# Fitting a minibinder to Spore-associated protein A

The binder covered two stretches of Spore-associated protein A: a largely hydrophobic strand near the target's N-terminus, and a strand rich in aromatic residues, together with its surroundings. All structures and outcomes here were computed rather than measured, so experiments could tell a different story.

Target sequence: MTRLSRSAVRLRAATVCGIAAISMVTGAGVASATNPSDAPPGYAGPFSYCKGSRYDSIPLGNGHAYIDIWRSAEGSGTLCAMTYDVQEGRHAMAVYIRREDWKTDWYDLGNYDRYAGAIYVGGTEIHCAYISGWVNVDGQYYNGGGEKKICS

Starting binder, 90 residues: VVLIVEVEYDEDEVDAEEAEELAVEALVELMEENGIDAKEVLEDLRHFPPFSDFLVELVERFDVSISILPKEREDGKVTITIAIKPGDER

The predicted pose of the binder on its target:
């Protein structure tokens, strides 16, 4: 009789309501979790975007959508990304960050009016990150031609 | 209502694909408990898709948003939090 062990992987699954759900999703990791209250004044997105200073942008190829990339020196270099689509209506969209030393990406995707994200990755002075994203507008995907490598 | 699956593993000891397969199984069960037929998505694809493709299909079929937040712990393990909620928060 052989028993298989799963002690190397731990799983939790829960249905959460209200404010407790926000606390459980946004862990206290290396980089800040998504924080809508940090949006700079005057940006086209009405809710939130990244801390720091604007660092780069990736046009998605439809003339109206882009990935906005910001950088802060905190956390040994923290990159933050959002995919924006200023066209009216809800569209499927995503923003992705993968750090070269991790096998697991950080990403946010959904049917959104204005943006996916913000998402953060720290330690980019030590490890390069790859940033990508897409929007789907009227059945057409726009992805800007792939990932952008950033070693900041 | 937010559905949360949290996966903790050591990247040096566990293949990320294995951890993702376990996460998909947990996510499908949790979504079905909440009236979302995520198992039918896997059956329609007729093969086990890459994890990210599965999530894109969920977004397109069920009008949800999905956030995947990896967190590297001080002990070298990774915790991945998958949060699914109704769309249109942004």
């Amino acid at each position: 009789m052989t028993r298989l062990s799963r002690s190397a992987v731990r799983l939790r699954a829960a249905t959460v309501c209200g404010i407790a759900a926000i606390s459980m999703v946004t862990g206290a990791g290396v980089a800040s979790a998504t924080n809508p209250s940090d949006a700079p004044p005057g940006y086209a997105g009405p809710f939130s975007y990244c801390k720091g200073s604007r660092y780069d942008s990736i046009p998605l190829g439809n003339g109206h959508a882009y990935i906005d990339i910001w950088r802060s020196a905190e956390g040994s270099g923290t990159l933050c990304a959002m995919t924006y689509d200023v066209q009216e209506g809800r569209h499927a969209m995503a923003v992705y960050i993968r750090r070269e030393d991790w096998k697991t990406d950080w990403y946010d995707l959904g049917n959104y009016d204005r943006y996916a994200g913000a998402i953060y990755v720290g330690g980019t002075e030590i490890h390069c990150a790859y940033i990508s994203g897409w929007v789907n507008v009227d059945g057409q995907y726009y992805n800007g031609g792939g990932e952008k490598k950033i070693c900041s | 209502v937010v559905l949360i699956v949290e996966v903790e593993y050591d990247e040096d000891e566990v293949d990320a694909e294995e951890a993702e397969e376990l996460a998909v199984e947990a996510l499908v069960e949790l979504m079905e408990e909440n009236g979302i037929d995520a198992k039918e998505v896997l059956e329609d694809l007729r093969h086990f898709p890459p994890f990210s493709d599965f999530l894109v299909e969920l977004v397109e079929r069920f009008d949800v948003s999905i956030s995947i937040l990896p967190k590297e712990r001080e002990d070298g393990k990774v915790t991945i939090t998958i949060a699914i909620k109704p769309g249109d928060e942004r």

The binder's first strand paired backbone to backbone with target Arg10 through Val16, and its second with target Tyr107 and Leu109. Its third helix lay against target Tyr107, Leu109 and Trp134, while its C-terminal arginine reached the loop beyond target Tyr112. Each variant was made from, and compared with, the best design at that point, called the parent.

## The second strand and its neighbouring helix

Mutating serine 67 to threonine, in the binder's second strand, was predicted to strengthen binding. Both side chains hydrogen-bonded to target Asp108, and binder Pro70 lost its contact with target Trp102, so the contacts offered no clear explanation. Threonine may have helped because it keeps the hydroxyl while its branched shape favours a strand. This variant became the parent.

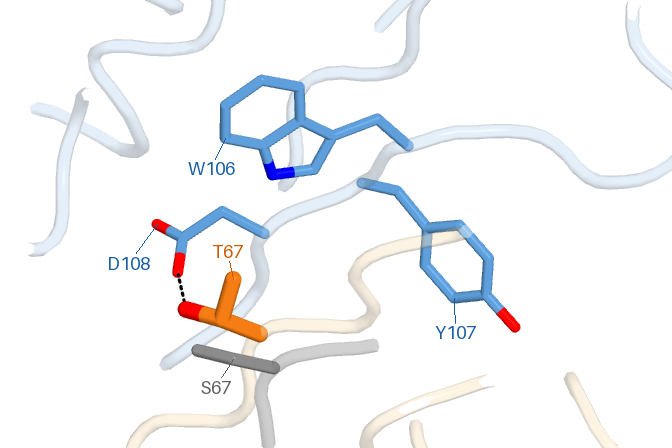
Serine 67 to threonine, with the old side chain in gray, the new in orange, and target Trp106, Tyr107 and Asp108 in blue. The close-ups each come from a single predicted structure, whose polar contacts are dashed; the description keeps to bonds found in a majority of the models.

With serine 52 changed to isoleucine in the third helix, predicted affinity was higher. Serine had made no lasting contact, whereas isoleucine rested against target Tyr107. Covering that ring with a nonpolar side chain probably outweighed the loss of packing between binder Leu55 and the same tyrosine, and between binder Tyr9 and target Val9. The mutation was kept.

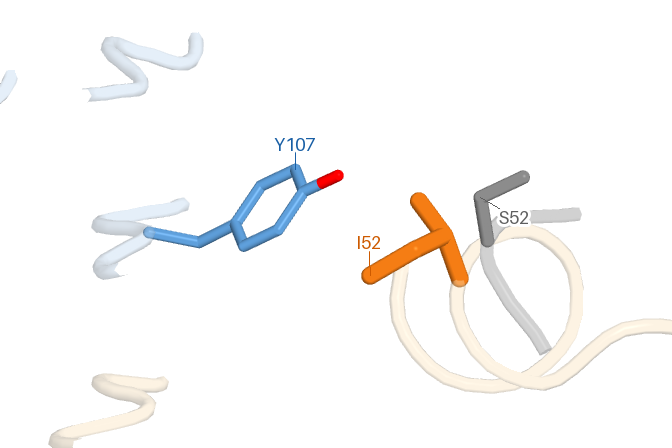
Serine 52 to isoleucine, beside target Tyr107.

## The chain ends and flanking helices

Valine 2 to threonine, in the first strand, was predicted to be harmful. The backbone hydrogen bond to target Val16 survived, while packing moved from target Ala21 to Val16. So small a rearrangement did not clearly explain the result, and valine stayed.

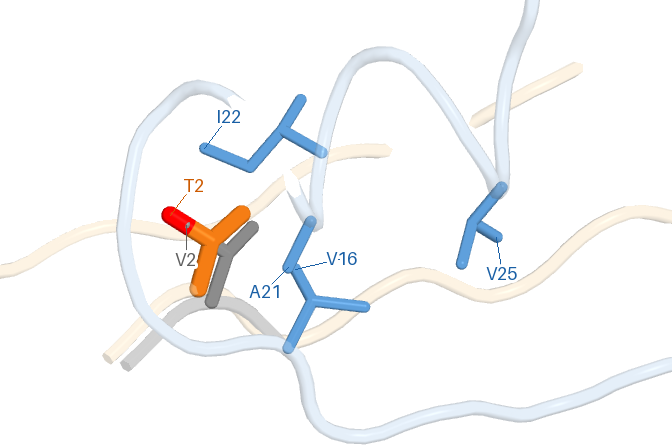
Valine 2 to threonine, near target Val16, Ala21, Ile22 and Val25.

At the binder's other end, arginine 90 to glutamine lowered predicted affinity. Glutamine still lay against target Tyr112 and Tyr115 and bonded to the loop's backbone, but it gave up arginine's salt bridge to target Asp108 and hydrogen bond to target Tyr112. Binder Ser65 also lost its bond to that tyrosine. A neutral amide apparently could not replace a positive charge here.

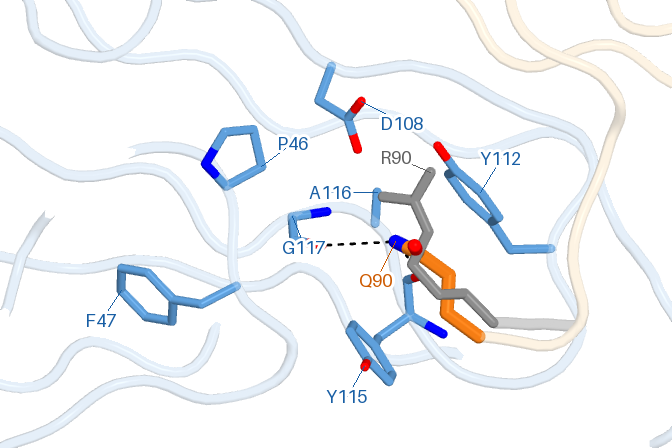
Arginine 90 to glutamine, with target Asp108, Tyr112, Tyr115 and Gly117.

Together, valine 56 to arginine in the third helix and valine 64 to proline in the second strand were predicted to weaken binding. Arg56 stayed against target Trp134 and added packing and a hydrogen bond with target Tyr141. Pro64, like valine, only grazed target Leu109 through Asn111. Either a charge on a nonpolar patch or a proline in a strand could have cost more than the new contacts returned.

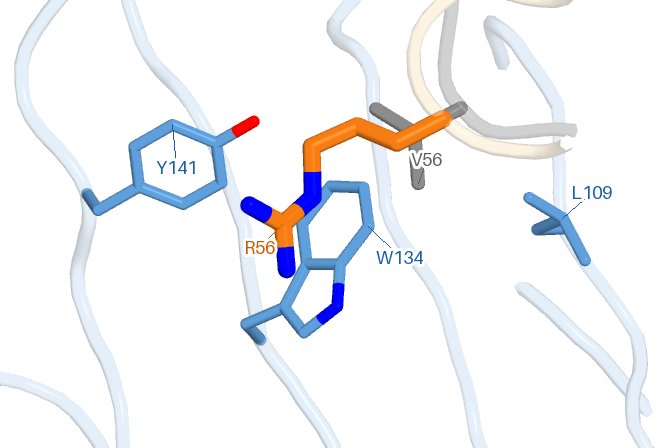
Valine 56 to arginine, with target Leu109, Trp134 and Tyr141.

A variant combining leucine 22 to aspartate, lysine 71 to asparagine and arginine 90 to tyrosine had far lower predicted affinity. In the first helix, Asp22 lost leucine's packing against target Leu4 and Val9, while in the second strand, Asn71 gained a backbone hydrogen bond to target Thr104. Of arginine's network, Tyr90 retained only the packing against target Tyr112. Both losses were plausible causes, but their shares could not be separated.

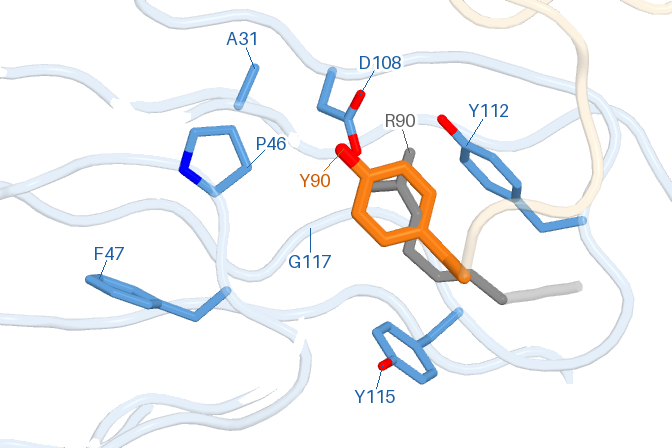
Arginine 90 to tyrosine, with target Asp108, Tyr112 and Tyr115.

## Along the paired strands

Valine 1 to methionine with proline 70 to alanine was predicted to be helpful. At the N-terminus, methionine settled against target Thr15, which valine had only brushed. In the second strand, Ala70 exchanged proline's packing against target Thr104 through Trp106 for a backbone hydrogen bond with target Asp105. Binder Glu72 also paired with target Lys103, and binder Thr67 gained hydrogen bonds to target Trp106 and the backbone of target Tyr107. Proline lacks an amide hydrogen, so its removal may have extended the strand pairing, though neither mutation was tested alone. Both were carried forward.

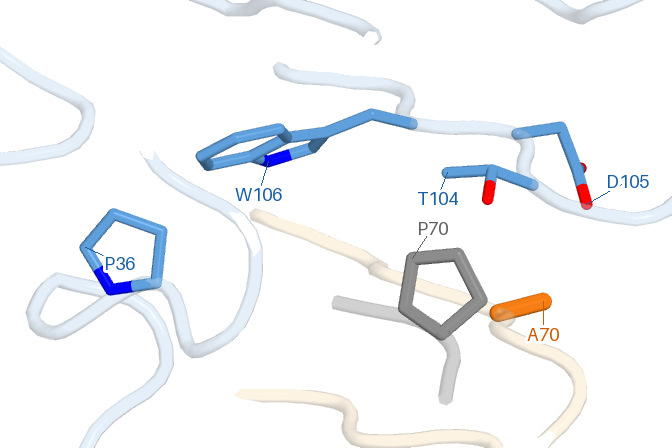
Proline 70 to alanine, alongside target Thr104, Asp105 and Trp106.

On this new parent, valine 2 to threonine was predicted to be harmless, leaving the design about level. The backbone bond to target Val16 persisted, and binder Val14 lost contact with target Ala8. The mutation was not adopted, but it suggested that the effect of a change can depend on the parent receiving it.

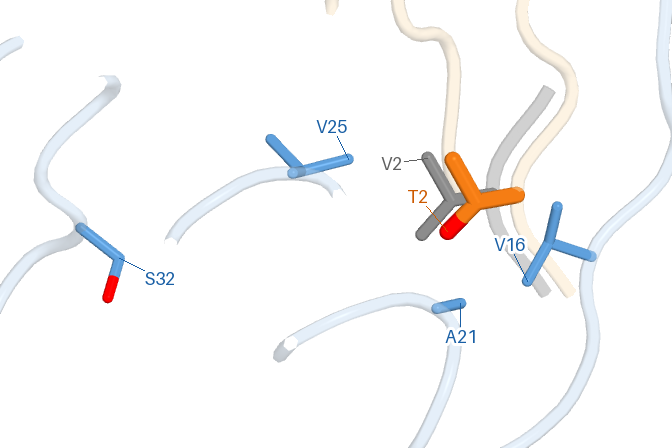
Valine 2 to threonine, near target Val16, Ala21 and Val25.

Leucine 69 to threonine, in the second strand, was predicted to weaken binding greatly. Threonine still touched target Trp106, but binder Thr67 lost its hydrogen bonds to that residue and to the backbone of target Tyr107. The larger, nonpolar leucine may have seated this stretch of strand better.

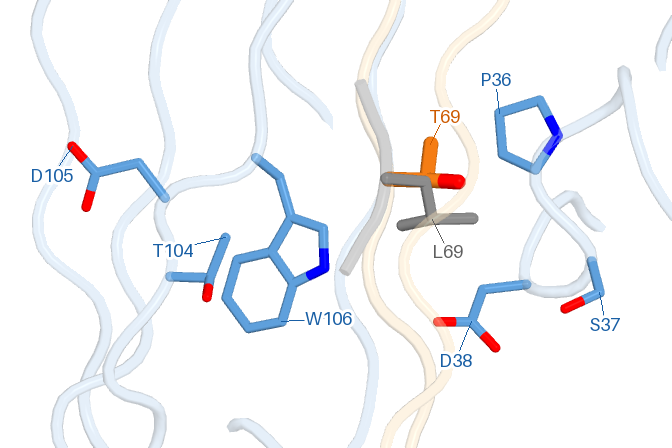
Leucine 69 to threonine, with target Pro36, Thr104, Asp105 and Trp106.

When valine 2 to threonine, leucine 69 to threonine and proline 86 to glutamate came together, predicted affinity was much lower. Thr2 kept its backbone bond to target Val16, and position 86, in the third strand, had no stable target contact before or after. Thr69 remained against target Trp106, but binder Thr67 lost its bond to that tryptophan. Given its effect alone, Thr69 was the likeliest cause.

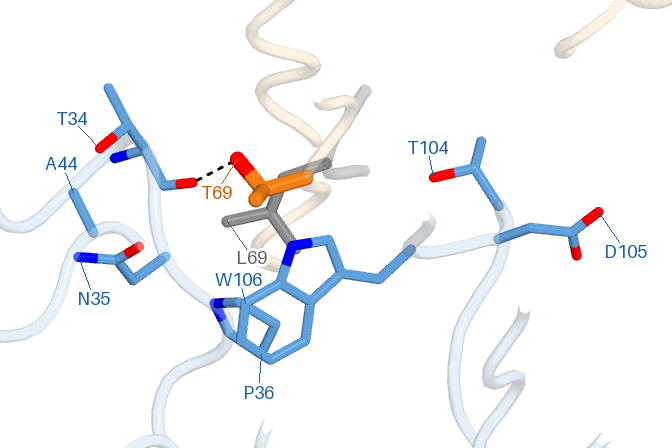
Leucine 69 to threonine, near target Pro36, Ala44 and Trp106.

Leucine 55 to histidine, isoleucine 68 to valine and leucine 69 to threonine were jointly predicted to be very harmful. The binder shifted, and His55 in the third helix gained packing and a hydrogen bond with target Tyr107. Val68 preserved isoleucine's contacts with the same tyrosine. Thr69, however, scarcely reached target Trp106, and binder Thr67 lost its bonds to target Trp106 and Tyr107, again casting suspicion on position 69.

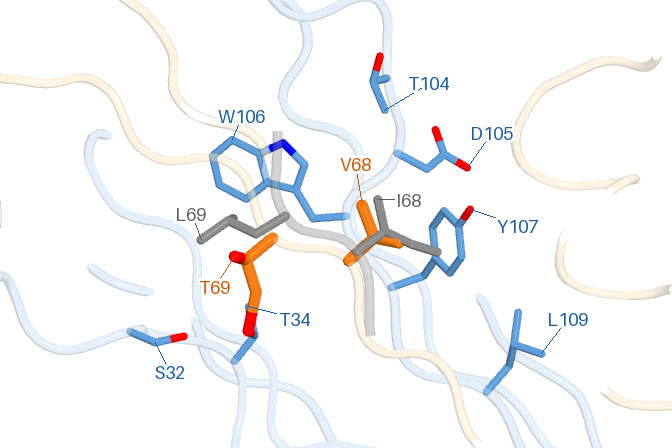
Isoleucine 68 to valine and leucine 69 to threonine, with target Trp106, Tyr107 and Leu109.

Changing threonine 67 to isoleucine sharply lowered predicted affinity. The hydrogen bonds to target Trp106, Asp108 and the Tyr107 backbone vanished, leaving only glancing contact. Isoleucine is branched like threonine but lacks the hydroxyl that threonine shares with serine, so a strand-favouring shape alone seemed insufficient.

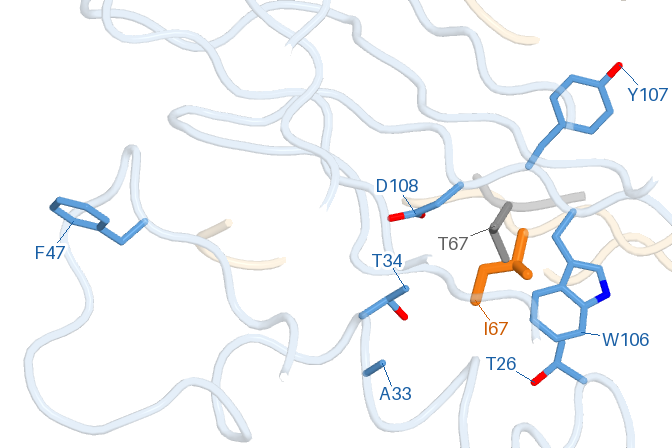
Threonine 67 to isoleucine, facing target Trp106, Tyr107 and Asp108.

Isoleucine 66 to histidine plus leucine 69 to serine was predicted to weaken binding severely. In the parent, these second-strand side chains had covered target Leu109 and Trp106, respectively. The variant could not be placed reliably on the target, so its contacts were unknown, though making both positions polar plausibly removed useful hydrophobic packing.

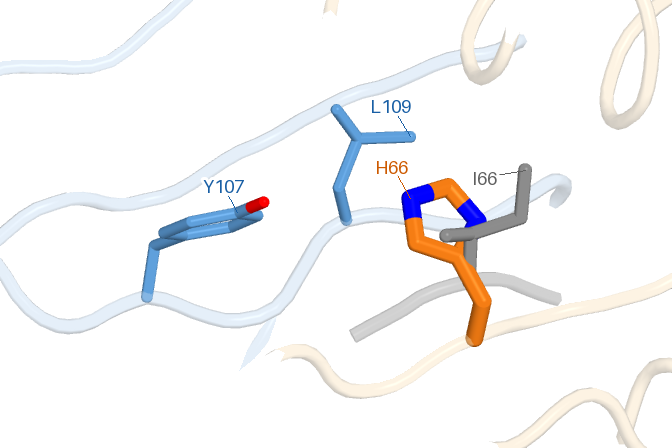
Isoleucine 66 to histidine, with target Tyr107 and Leu109.

## The helices and tail around the strands

Valine 56 to arginine, this time alone, gave a far lower predicted affinity. Arginine still met target Trp134, but the binder moved, breaking the hydrogen bonds from binder Thr67 to target Trp106 and Tyr107, and from binder Glu72 to target Lys103. The long, charged side chain may have been hard to accommodate where compact valine had fitted.

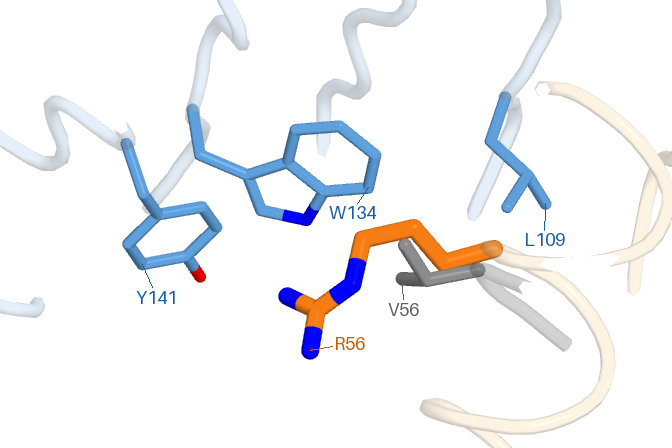
Valine 56 to arginine, near target Leu109, Trp134 and Tyr141.

The combination of leucine 22 to glutamate, leucine 27 to isoleucine and leucine 69 to threonine was predicted to be strongly harmful. With the binder displaced, Glu22 left target Val9 for packing against target Leu11 and a salt bridge with target Arg6. Position 27, also in the first helix, still made no lasting contact. Thr69 touched target Tyr43 and Trp106, but binder Thr67 lost the same bonds as with Thr69 alone, a mutation whose cost may have masked the other two.

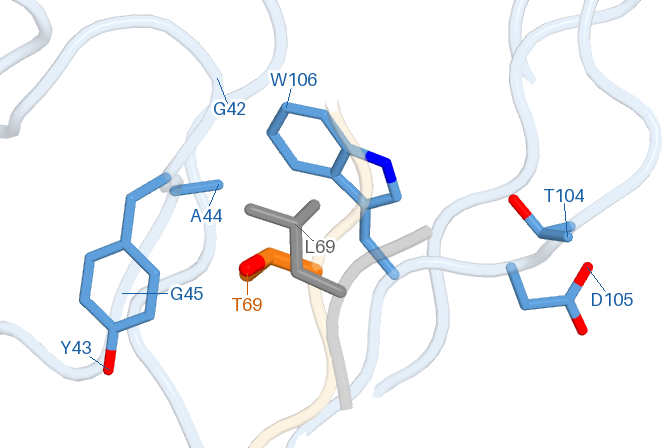
Leucine 69 to threonine, with target Tyr43, Ala44 and Trp106.

For arginine 90 to phenylalanine, predicted affinity was far lower. No dependable binding arrangement emerged. Phenylalanine's ring can supply neither the salt bridge to target Asp108 nor side-chain hydrogen bonds, so the result, like those with glutamine and tyrosine, pointed to a need for arginine's charge and hydrogen-bond donors.

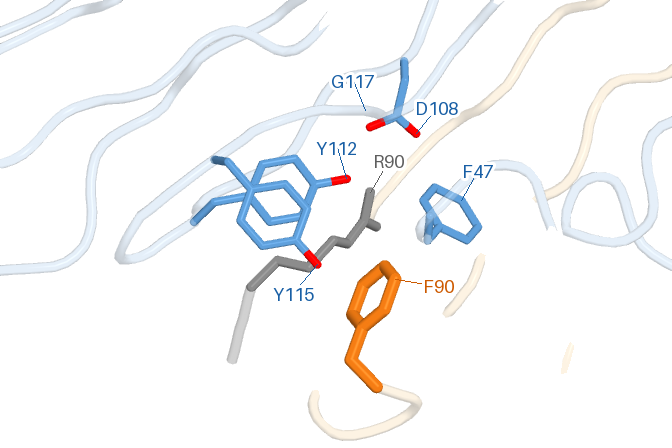
Arginine 90 to phenylalanine, overlaid on the parent's pose, with target Asp108, Tyr112 and Tyr115.

Pairing leucine 55 to histidine with leucine 69 to threonine was predicted to weaken binding drastically. In the parent, Leu55 had only skimmed target Leu109, while Leu69 lay against target Trp106. The variant's placement was too uncertain to interpret, but its outcome matched that of every other variant lacking Leu69.

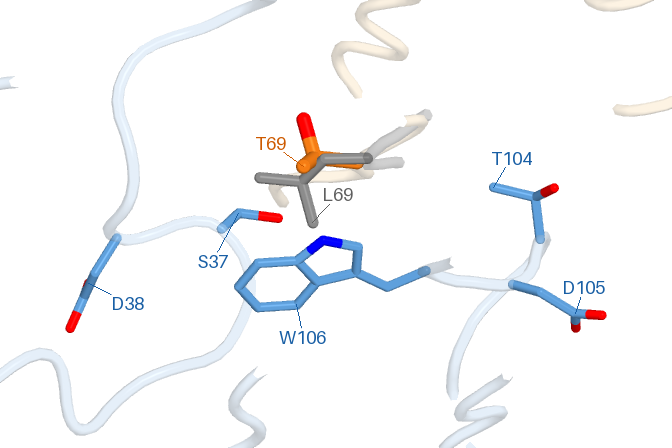
Leucine 69 to threonine, with target Ser37, Asp38 and Trp106.

Alanine 16 to leucine, leucine 22 to glutamate and isoleucine 68 to valine together raised predicted affinity. The binder shifted, and in its first helix Leu16 reached target Lys103, where alanine had made no lasting contact. Glu22 traded packing against target Val9 for hydrogen bonds to that residue's backbone and to target Ser7. Val68 kept its contacts with target Tyr107 and added target Trp106. Binder Ile52 and Leu55 gained packing against target Tyr96 and Tyr107, respectively, while binder Thr67 lost its bond to target Trp106, suggesting that this bond was dispensable. No single mutation could be credited, and all three were kept.

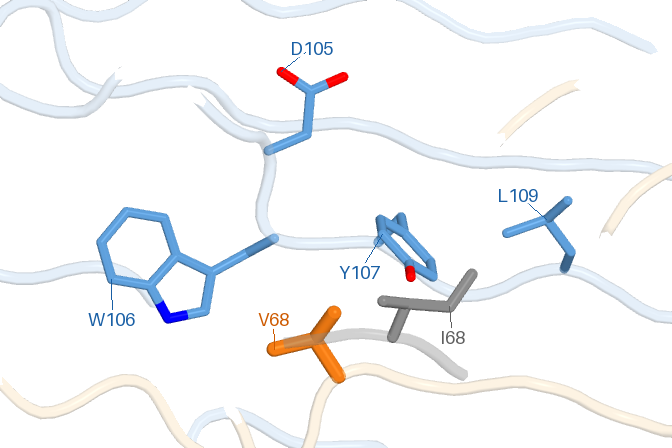
Isoleucine 68 to valine, beside target Trp106, Tyr107 and Leu109.

## The interface as a whole

That variant was the best overall, with a confidently modelled interface and far higher predicted affinity than the starting binder. It had acquired Met1, Leu16, Glu22, Ile52, Thr67, Val68 and Ala70.

Final binder: MVLIVEVEYDEDEVDLEEAEEEAVEALVELMEENGIDAKEVLEDLRHFPPFIDFLVELVERFDVSITVLAKEREDGKVTITIAIKPGDER

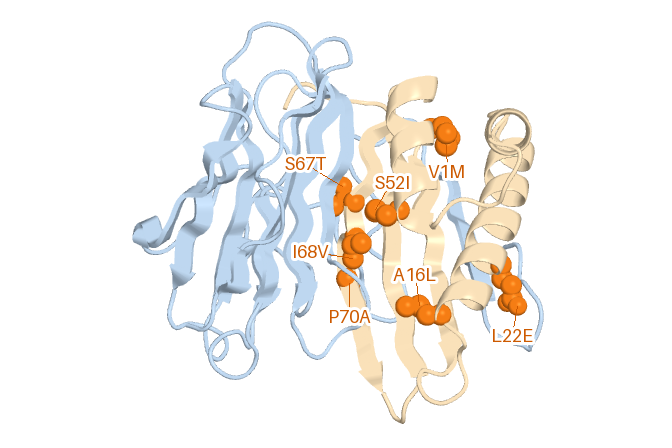
The final complex, with the target in pale blue, the binder in pale orange and the side chains that differ from the start as orange spheres.

The predictions favoured a binder that paired one strand with target Arg10 through Val16 and another with target Tyr107 and Leu109. On that second strand, they preferred threonine at binder position 67, offering a hydroxyl to target Asp108, and nonpolar leucine at 69, which lay against target Trp106 in earlier parents and target Tyr43 in the end. In the third helix, they favoured hydrophobic Ile52 and compact Val56 over target Tyr107, Leu109 and Trp134. At binder position 90, they preferred arginine, linking target Asp108 to the loop beyond target Tyr112. Binder Met1, Leu16, Glu22, Val68 and Ala70 were supported only in combinations.

The changes to avoid, according to the predictions, were a small polar residue at binder position 69, loss of the hydroxyl at 67, arginine at 56 and an uncharged residue at 90.